Side-chain substitutions in a minibinder against a HalOD1 domain protein

The target was the HalOD1 output domain-containing protein from Halolamina sp.

Target sequence: MPGTRAGIQLSQFEFNERVGRYRAHYDQDEHTTTEAVVAMLSEVMETDPVKIKPLFYSIDPDALNAIFRVRDPGVDTVELTFSHEGYTITVHSHAVIDVVQPHNQVEVNQKATITHTTV

Starting binder: DELEEFVEKLLTKFLDGEDDPDEFEDAYQEFIEEFLDEFGSDMSEKTVLRILLQFQEWFAEYFNYRRRARR

Backbone model:
Amino acid sequence: MPGTRAGIQLSQFEFNERVGRYRAHYDQDEHTTTEAVVAMLSEVMETDPVKIKPLFYSIDPDALNAIFRVRDPGVDTVELTFSHEGYTITVHSHAVIDVVQPHNQVEVNQKATITHTTV
Amino acid sequence: DELEEFVEKLLTKFLDGEDDPDEFEDAYQEFIEEFLDEFGSDMSEKTVLRILLQFQEWFAEYFNYRRRARR
């Protein structure tokens, strides 16, 4: 398994249709949190990473990496939620990333999102 | 030296188009696509991602610097 469009191994990739939530795990020893978030978005959006807007528009990538690089994961459980490209992203200290798609906007423009929901 | 010229052209676009964030983003996208088109077959997808993120850091430095410097 070559991994994702971004070459990052995401495991236990799942989608919860009830809330529109994607969830996957990444290897904190092999990848930074920023790499994992971009890879996750690439899979969710079905888009090459180069076409996704730079993450710094929404969150400081260095801060994101620093928060989840803490070597004492059992002391504090950290969750960070931010929005990017219209998706709501939650990163967990246990190497889990959740992405929730917009309620009425799915990988298309605003008009197509409404049409997509009715079709 | 072709790579250096390509990077220099991207820098020129940043300097000329800094009034509009969309133009900065377009220049970044063109640079990345041209770079990957020319060199991407020699690199793994993971290496491409890491280079992309390095370019995004460089873009962020120019974006933030020009925004703050202009006032």

All structures and binding effects described here were computational predictions, with no experimental measurements behind them.

Where the binder carried Y28→F/L36→F/E45→L, its predicted affinity was about the same, and the starting design remained the reference. F36 lay against target V50 as leucine had, and L45 settled on target R5, which glutamate had only brushed. F28, however, lost the tyrosine's contact with target P54. Polar contacts also shifted, and gains and losses may have cancelled.

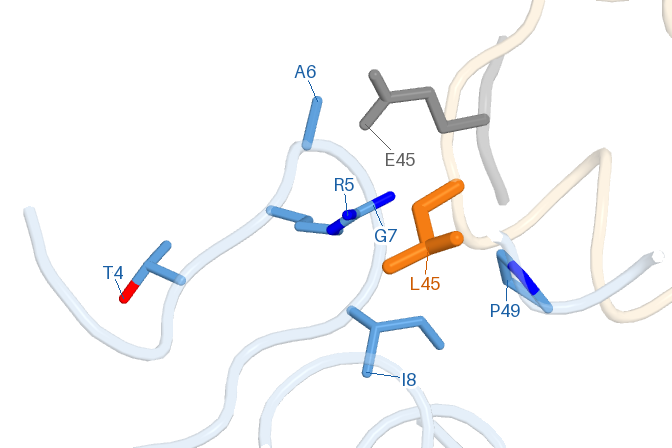
Binder E45→L near target R5, A6 and G7, with the old side chain gray, the new one orange and target residues blue. The close-ups each come from a single predicted structure, whose polar contacts are dashed; a bond that most other predictions lack is treated as absent in the text.

F24→A/E45→K/E57→K was predicted to bind better and became the reference. In the binder's third helix, E57 had sat near the like-charged target D62, and lysine replaced that repulsion with a salt bridge. This was a plausible source of the gain, though it was not tested alone. Position 24 had no steady contact, and K45 still only grazed the target.

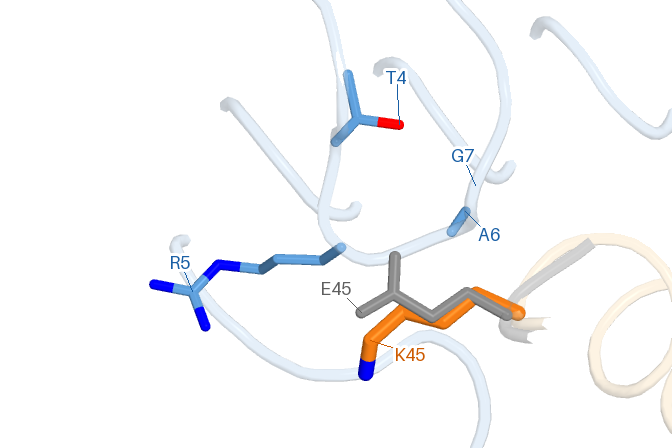
Binder E45→K beside target T4, R5, A6 and G7.

With K45→I/L49→I/L53→I, the modelled interaction was strongly disfavoured, and no reliable complex emerged. Binder L49 had rested on target A6, I8, E35 and V38, and L53 on T34 and E35. Isoleucine branches closer to the backbone than leucine, so it may have fitted these surfaces poorly despite its similar hydrophobicity.

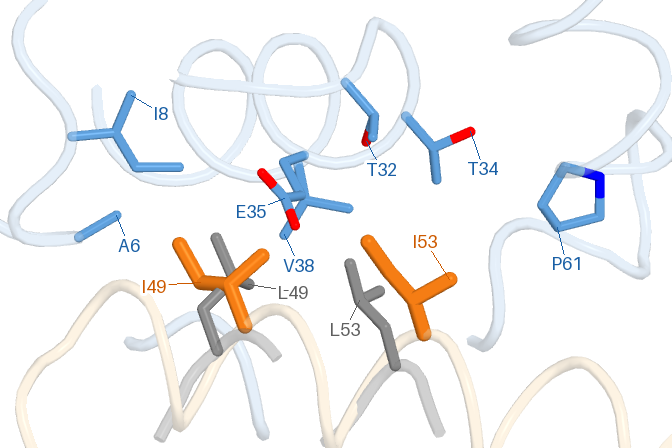
Binder L49→I/L53→I near target I8, T34, E35 and V38.

Much weaker binding was computed for Q29→H/I32→T/E33→K/L53→F, whose placement on the target was uncertain. In the binder's second helix, Q29 had hydrogen-bonded to the backbone of target V50, I32 had leaned on that valine, and E33 had paired with target K51. Reversing that charge or crowding target T34 and E35 with phenylalanine could each have contributed.

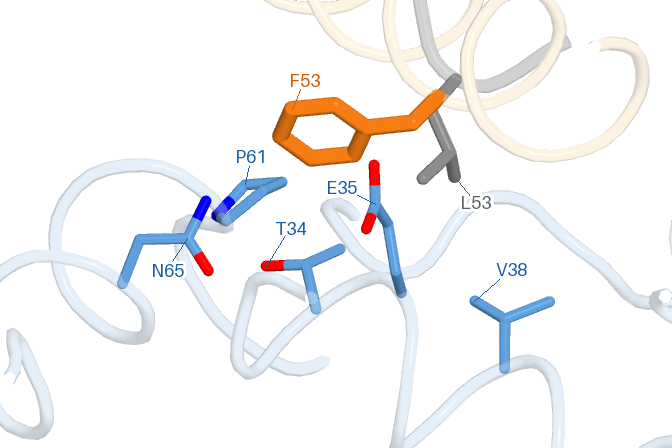
Binder L53→F near target T34, E35 and V38.

The mutant Q56→I/F59→I/A60→G was classed by prediction as strongly affinity-reducing, and it had no dependable binding mode. Binder Q56 had lain against target P54, with F59 and A60 against F56. Two beta-branched residues and a glycine may have both loosened the helix and spoiled this packing.

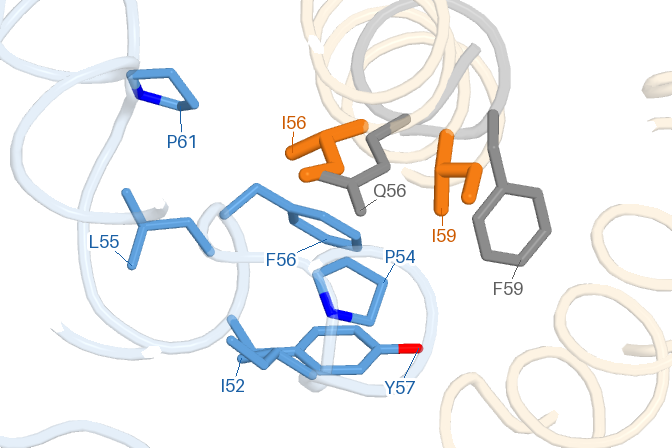
Binder Q56→I/F59→I near target P54, F56 and Y57.

When I51→T/W58→V/F59→L/A60→H was introduced, predicted affinity climbed, and this mutant became the reference. Binder positions 51 and 58 had no steady target contact, while L59 and H60 met target F56 as their predecessors had. Leucine and the histidine ring perhaps suited that aromatic side chain better, but the contacts did not explain the gain. The hydrogen bond from binder Q29 was even lost.

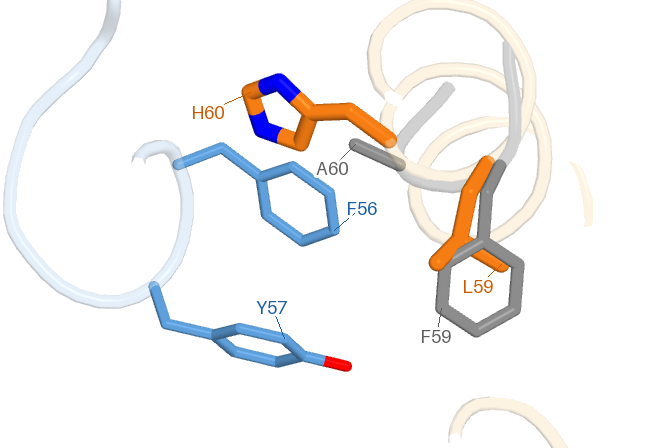
Binder F59→L/A60→H beside target F56 and Y57.

Q29→M/Q56→M/H60→F was predicted to make a far poorer binder than the reference, with no trustworthy pose. Binder Q29 had by then no steady contact, so suspicion fell more on Q56, against target P54, and H60, against target F56. Greater hydrophobicity alone did not appear to suit this patch.

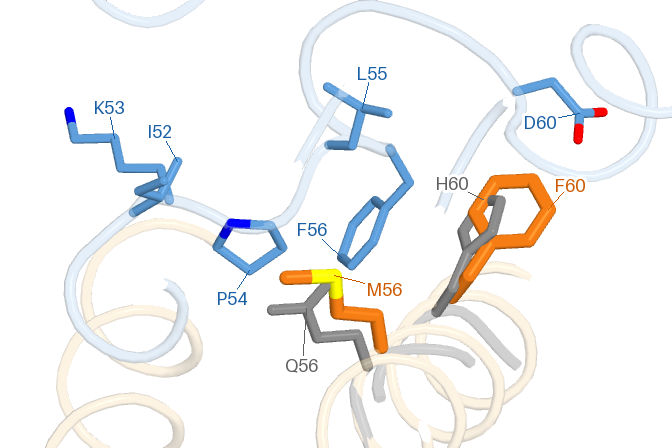
Binder Q56→M/H60→F near target P54, L55 and F56.

Under E25→N/L49→F/Q56→P, the predicted interaction was heavily disfavoured and the binder could not be placed reliably. Binder E25 had hydrogen-bonded to target Y57, which the shorter asparagine might not reach. Phenylalanine may have fitted poorly against target I8 and V38, and proline, lacking a backbone NH, probably disturbed the third helix.

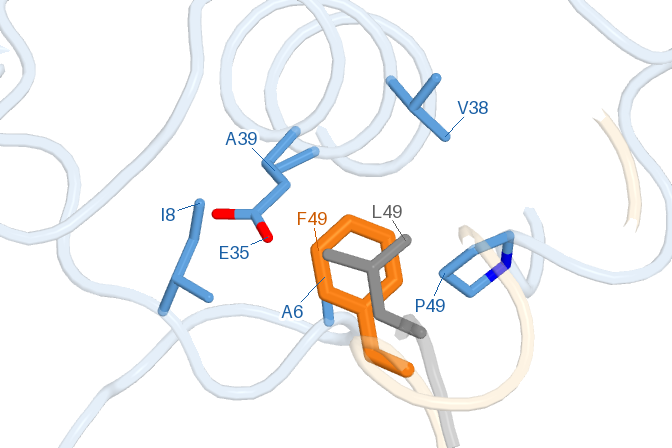
Binder L49→F near target A6, I8, E35 and V38.

The calculation for E25→Q/I32→E/L59→V gave weaker binding. Binder Q25 exchanged the glutamate's contacts with target Y57 for a hydrogen bond to the backbone of I52. E32 still touched target V50, and V59 still touched F56. A carboxylate against valine and a smaller group against the ring were probably poorer matches.

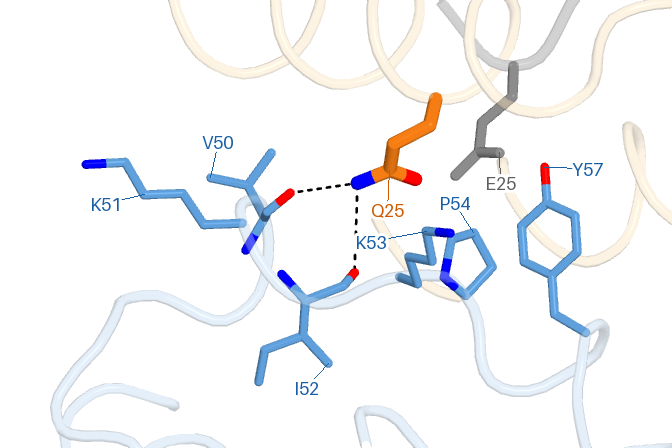
Binder E25→Q near target I52, P54 and Y57.

I32→L/E33→K/L49→R fell among the mutants predicted to reduce affinity greatly, and its complex was unresolved. The change at binder position 32 kept a hydrophobic group for target V50, and E33 no longer had a steady partner. Arginine at 49 seemed the likeliest cause, since it brought a long, charged chain to the site beside target I8 and V38, albeit near the acidic E35.

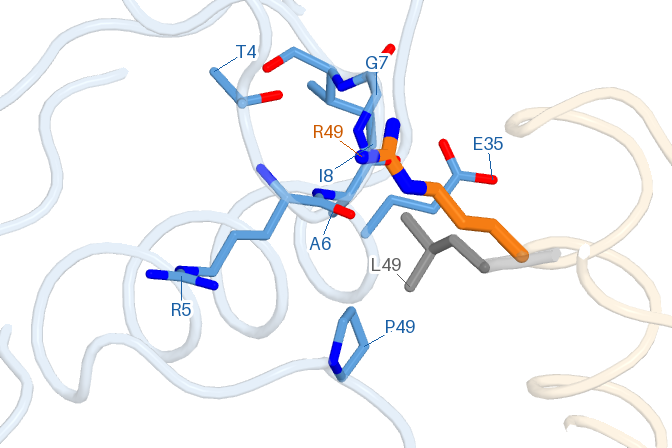
Binder L49→R near target A6, I8 and E35, with the mutant laid onto the earlier design's pose.

With L36→P/K45→R/L49→M in place, predicted affinity dropped sharply. Binder P36 lost the leucine's contact with target V50 and may have distorted the second helix. M49 kept most of its neighbours but traded target V38 for P49, while R45 remained peripheral. A new hydrogen bond from binder R50 to target H31 did not compensate.

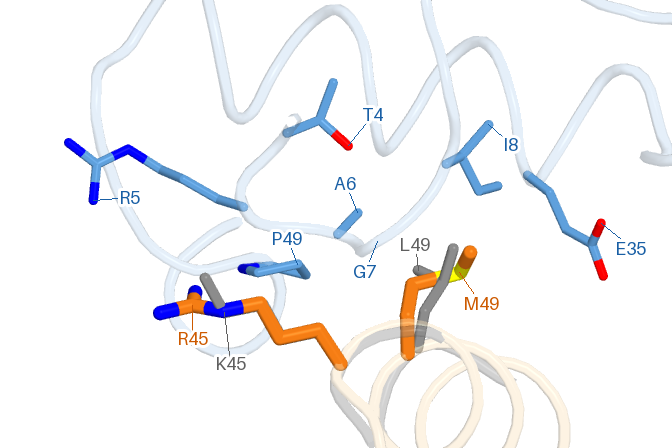
Binder L49→M/K45→R near target R5, I8, E35 and P49.

I32→V/E33→G/K45→P was predicted to be on par with the reference, which was retained. Binder V32 preserved the hydrophobic contact with target V50, position 33 had no steady contact to lose, and P45 skimmed the target much as lysine had. Proline was probably tolerated because it sat at the start of the third helix, where its missing NH costs little.

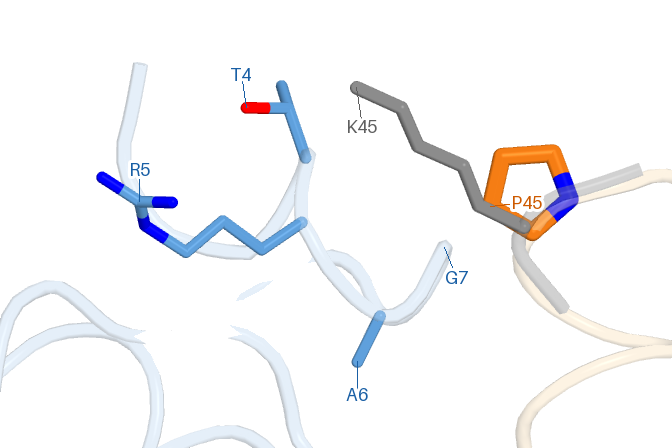
Binder K45→P beside target T4, R5, A6 and G7.

In the F14→L/D42→A/V48→I mutant, the modelled interaction was strongly favoured, and this design became the reference. The positions lay in the binder's first, second and third helices, and none held a steady target contact before or after. The contacts therefore offered no explanation, although better packing within the binder was one possibility.

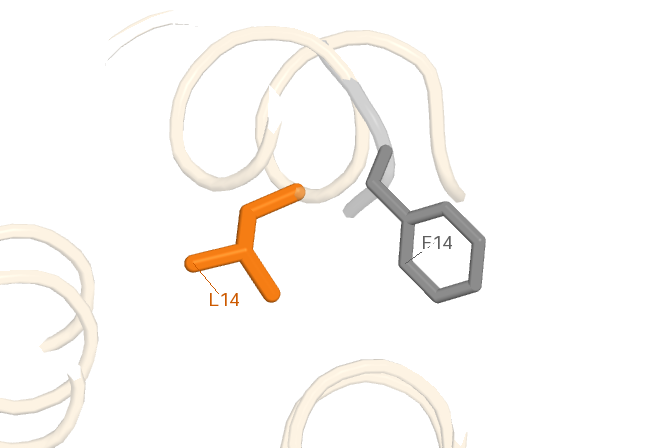
Binder F14→L, with the old binder laid onto the new pose and no target residue close enough to be drawn.

Weaker binding was computed for F31→Y/A42→I/E61→K/F63→L. Of these binder positions, only 63 steadily touched the target: phenylalanine had spanned target F56 and Y57, whereas leucine reached only F56. The smaller cover over this aromatic pair may have mattered, as may changes within the binder. The return of the polar contacts from binder Q29 and E33 to target V50 and K51 did not offset the loss.

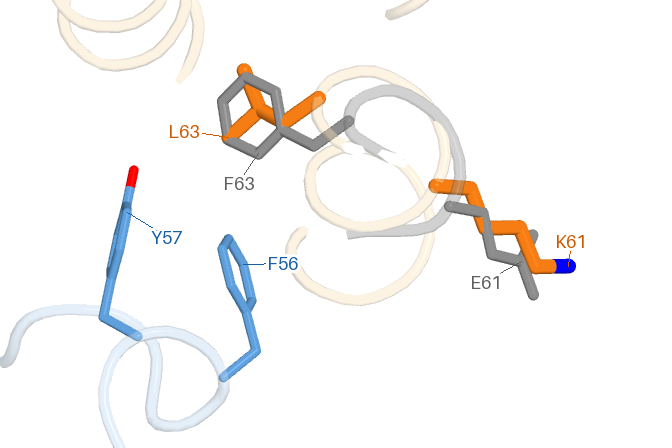
Binder F63→L/E61→K near target F56 and Y57.

For I32→S/L52→T/L53→A/K57→Q, the predicted class was strongly affinity-reducing, and no convincing complex formed. Binder I32 and L52 had both covered target V50, with L52 also on P49 and L53 on T34 and E35. Smaller or more polar side chains probably stripped away this packing. Binder K57 by then only grazed target D62.

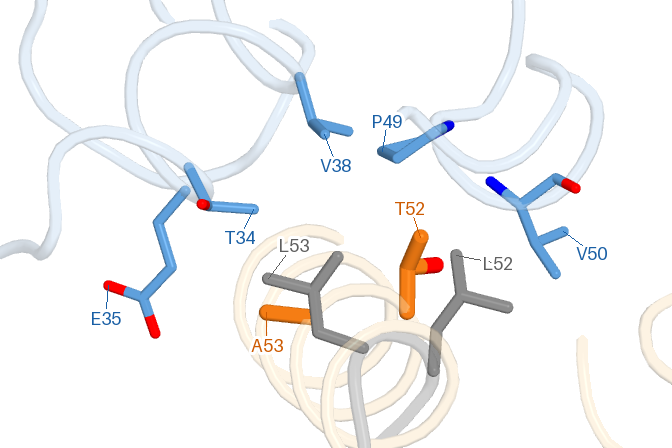
Binder L52→T/L53→A near target T34, E35, P49 and V50.

Where K45→E/R50→E/K57→L was made, predicted affinity fell steeply. Binder R50 had formed a salt bridge with target E35 and a hydrogen bond to the backbone of E30. Glutamate lost both and set a like charge beside E35, probably the main penalty. Binder E45 came to rest on target R5, while L57 lost the faint contact with D62.

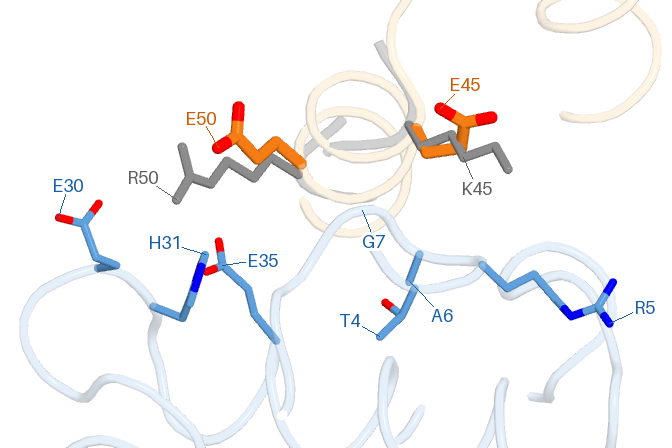
Binder K45→E/R50→E near target R5, E30 and E35.

I32→S/L52→V/L53→P gave what was expected to be a much poorer binder, without a well-defined pose. Serine and valine offered less nonpolar surface to target V50 and P49. Proline in the middle of the binder's third helix removed the leucine that had met target T34 and E35, and probably bent the backbone too.

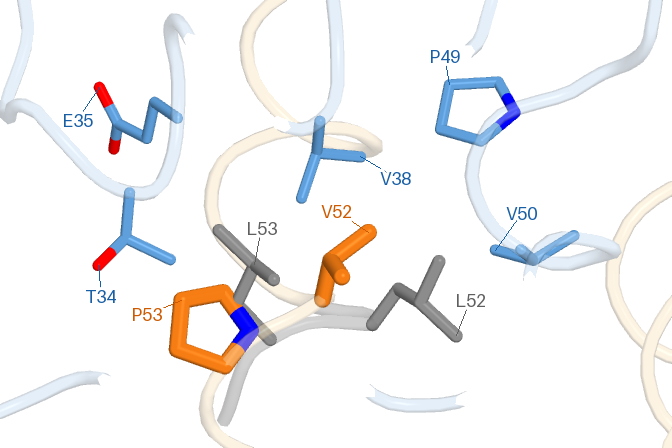
Binder L52→V/L53→P near target T34, E35, P49 and V50.

Under L49→A/L52→Q/L59→F, binding was predicted to be greatly disfavoured, and the model found no secure arrangement. Alanine was probably too short to reach target I8 and V38, and glutamine too polar for P49 and V50. Phenylalanine at binder position 59 had met target F56 in earlier designs, making it a less likely cause.

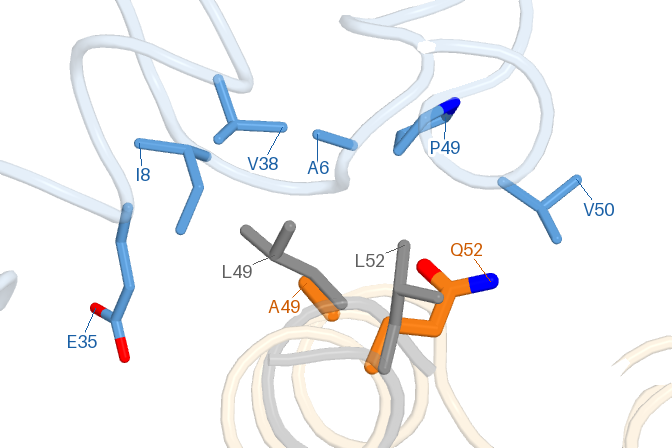
Binder L49→A/L52→Q near target I8, V38, P49 and V50, with the mutant laid onto the earlier design's pose.

Computed binding for E25→M/Q56→D/K57→F was far weaker, although each new residue made contacts. Binder M25 lay on target P54, F56 and Y57 but lost the hydrogen bond to Y57. D56 bonded to the backbone of target L55 and F56, and F57 lay against target P61 and D62. Meanwhile, binder R50 lost its bond to target E30, and F63 left Y57. The new contacts may have come at the expense of better ones.

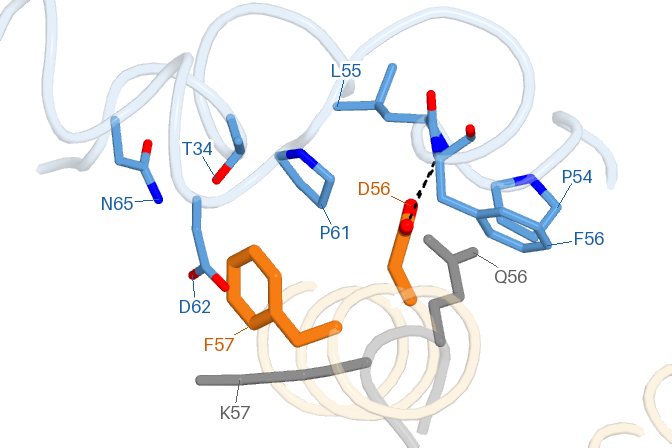
Binder Q56→D/K57→F near target P54, L55, F56, P61 and D62.

The best design overall combined F24→A/E45→K/E57→K, I51→T/W58→V/F59→L/A60→H and F14→L/D42→A/V48→I. It was predicted to bind far better than the starting design, through a confidently modelled interface.

Final binder: DELEEFVEKLLTKLLDGEDDPDEAEDAYQEFIEEFLDEFGSAMSKKTILRTLLQFQKVLHEYFNYRRRARR

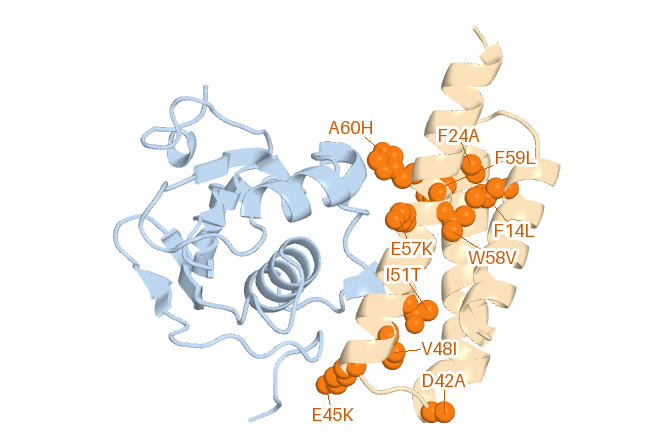
The final complex, with the target pale blue, the binder pale orange and side chains that differ from the start as orange spheres.

Because substitutions always came in groups, the preferences at single positions remained inferences. The predictions favoured leucines in the binder's third helix: L49 against target I8, E35 and V38, L52 against P49 and V50, and L53 against T34 and E35. Every mutant that replaced one of them fared far worse. Target V50 was also best served by hydrophobic residues at binder positions 32 and 36. Near the target's aromatic pair, the predictions favoured binder Q56 on P54, L59 and H60 on F56, F63 across F56 and Y57, and E25 hydrogen-bonded to Y57.

The acidic target residues were best matched by binder R50 facing E35 and, less certainly, K57 near D62, while binder K46 lay against target G7 and H31. The predictions argued against acidic side chains at binder positions 50 and 57, polar groups against target V50, and prolines well inside the binding helices. Binder positions 33 and 45 appeared more permissive, and positions away from the interface deserved attention, since the largest predicted gain arose there.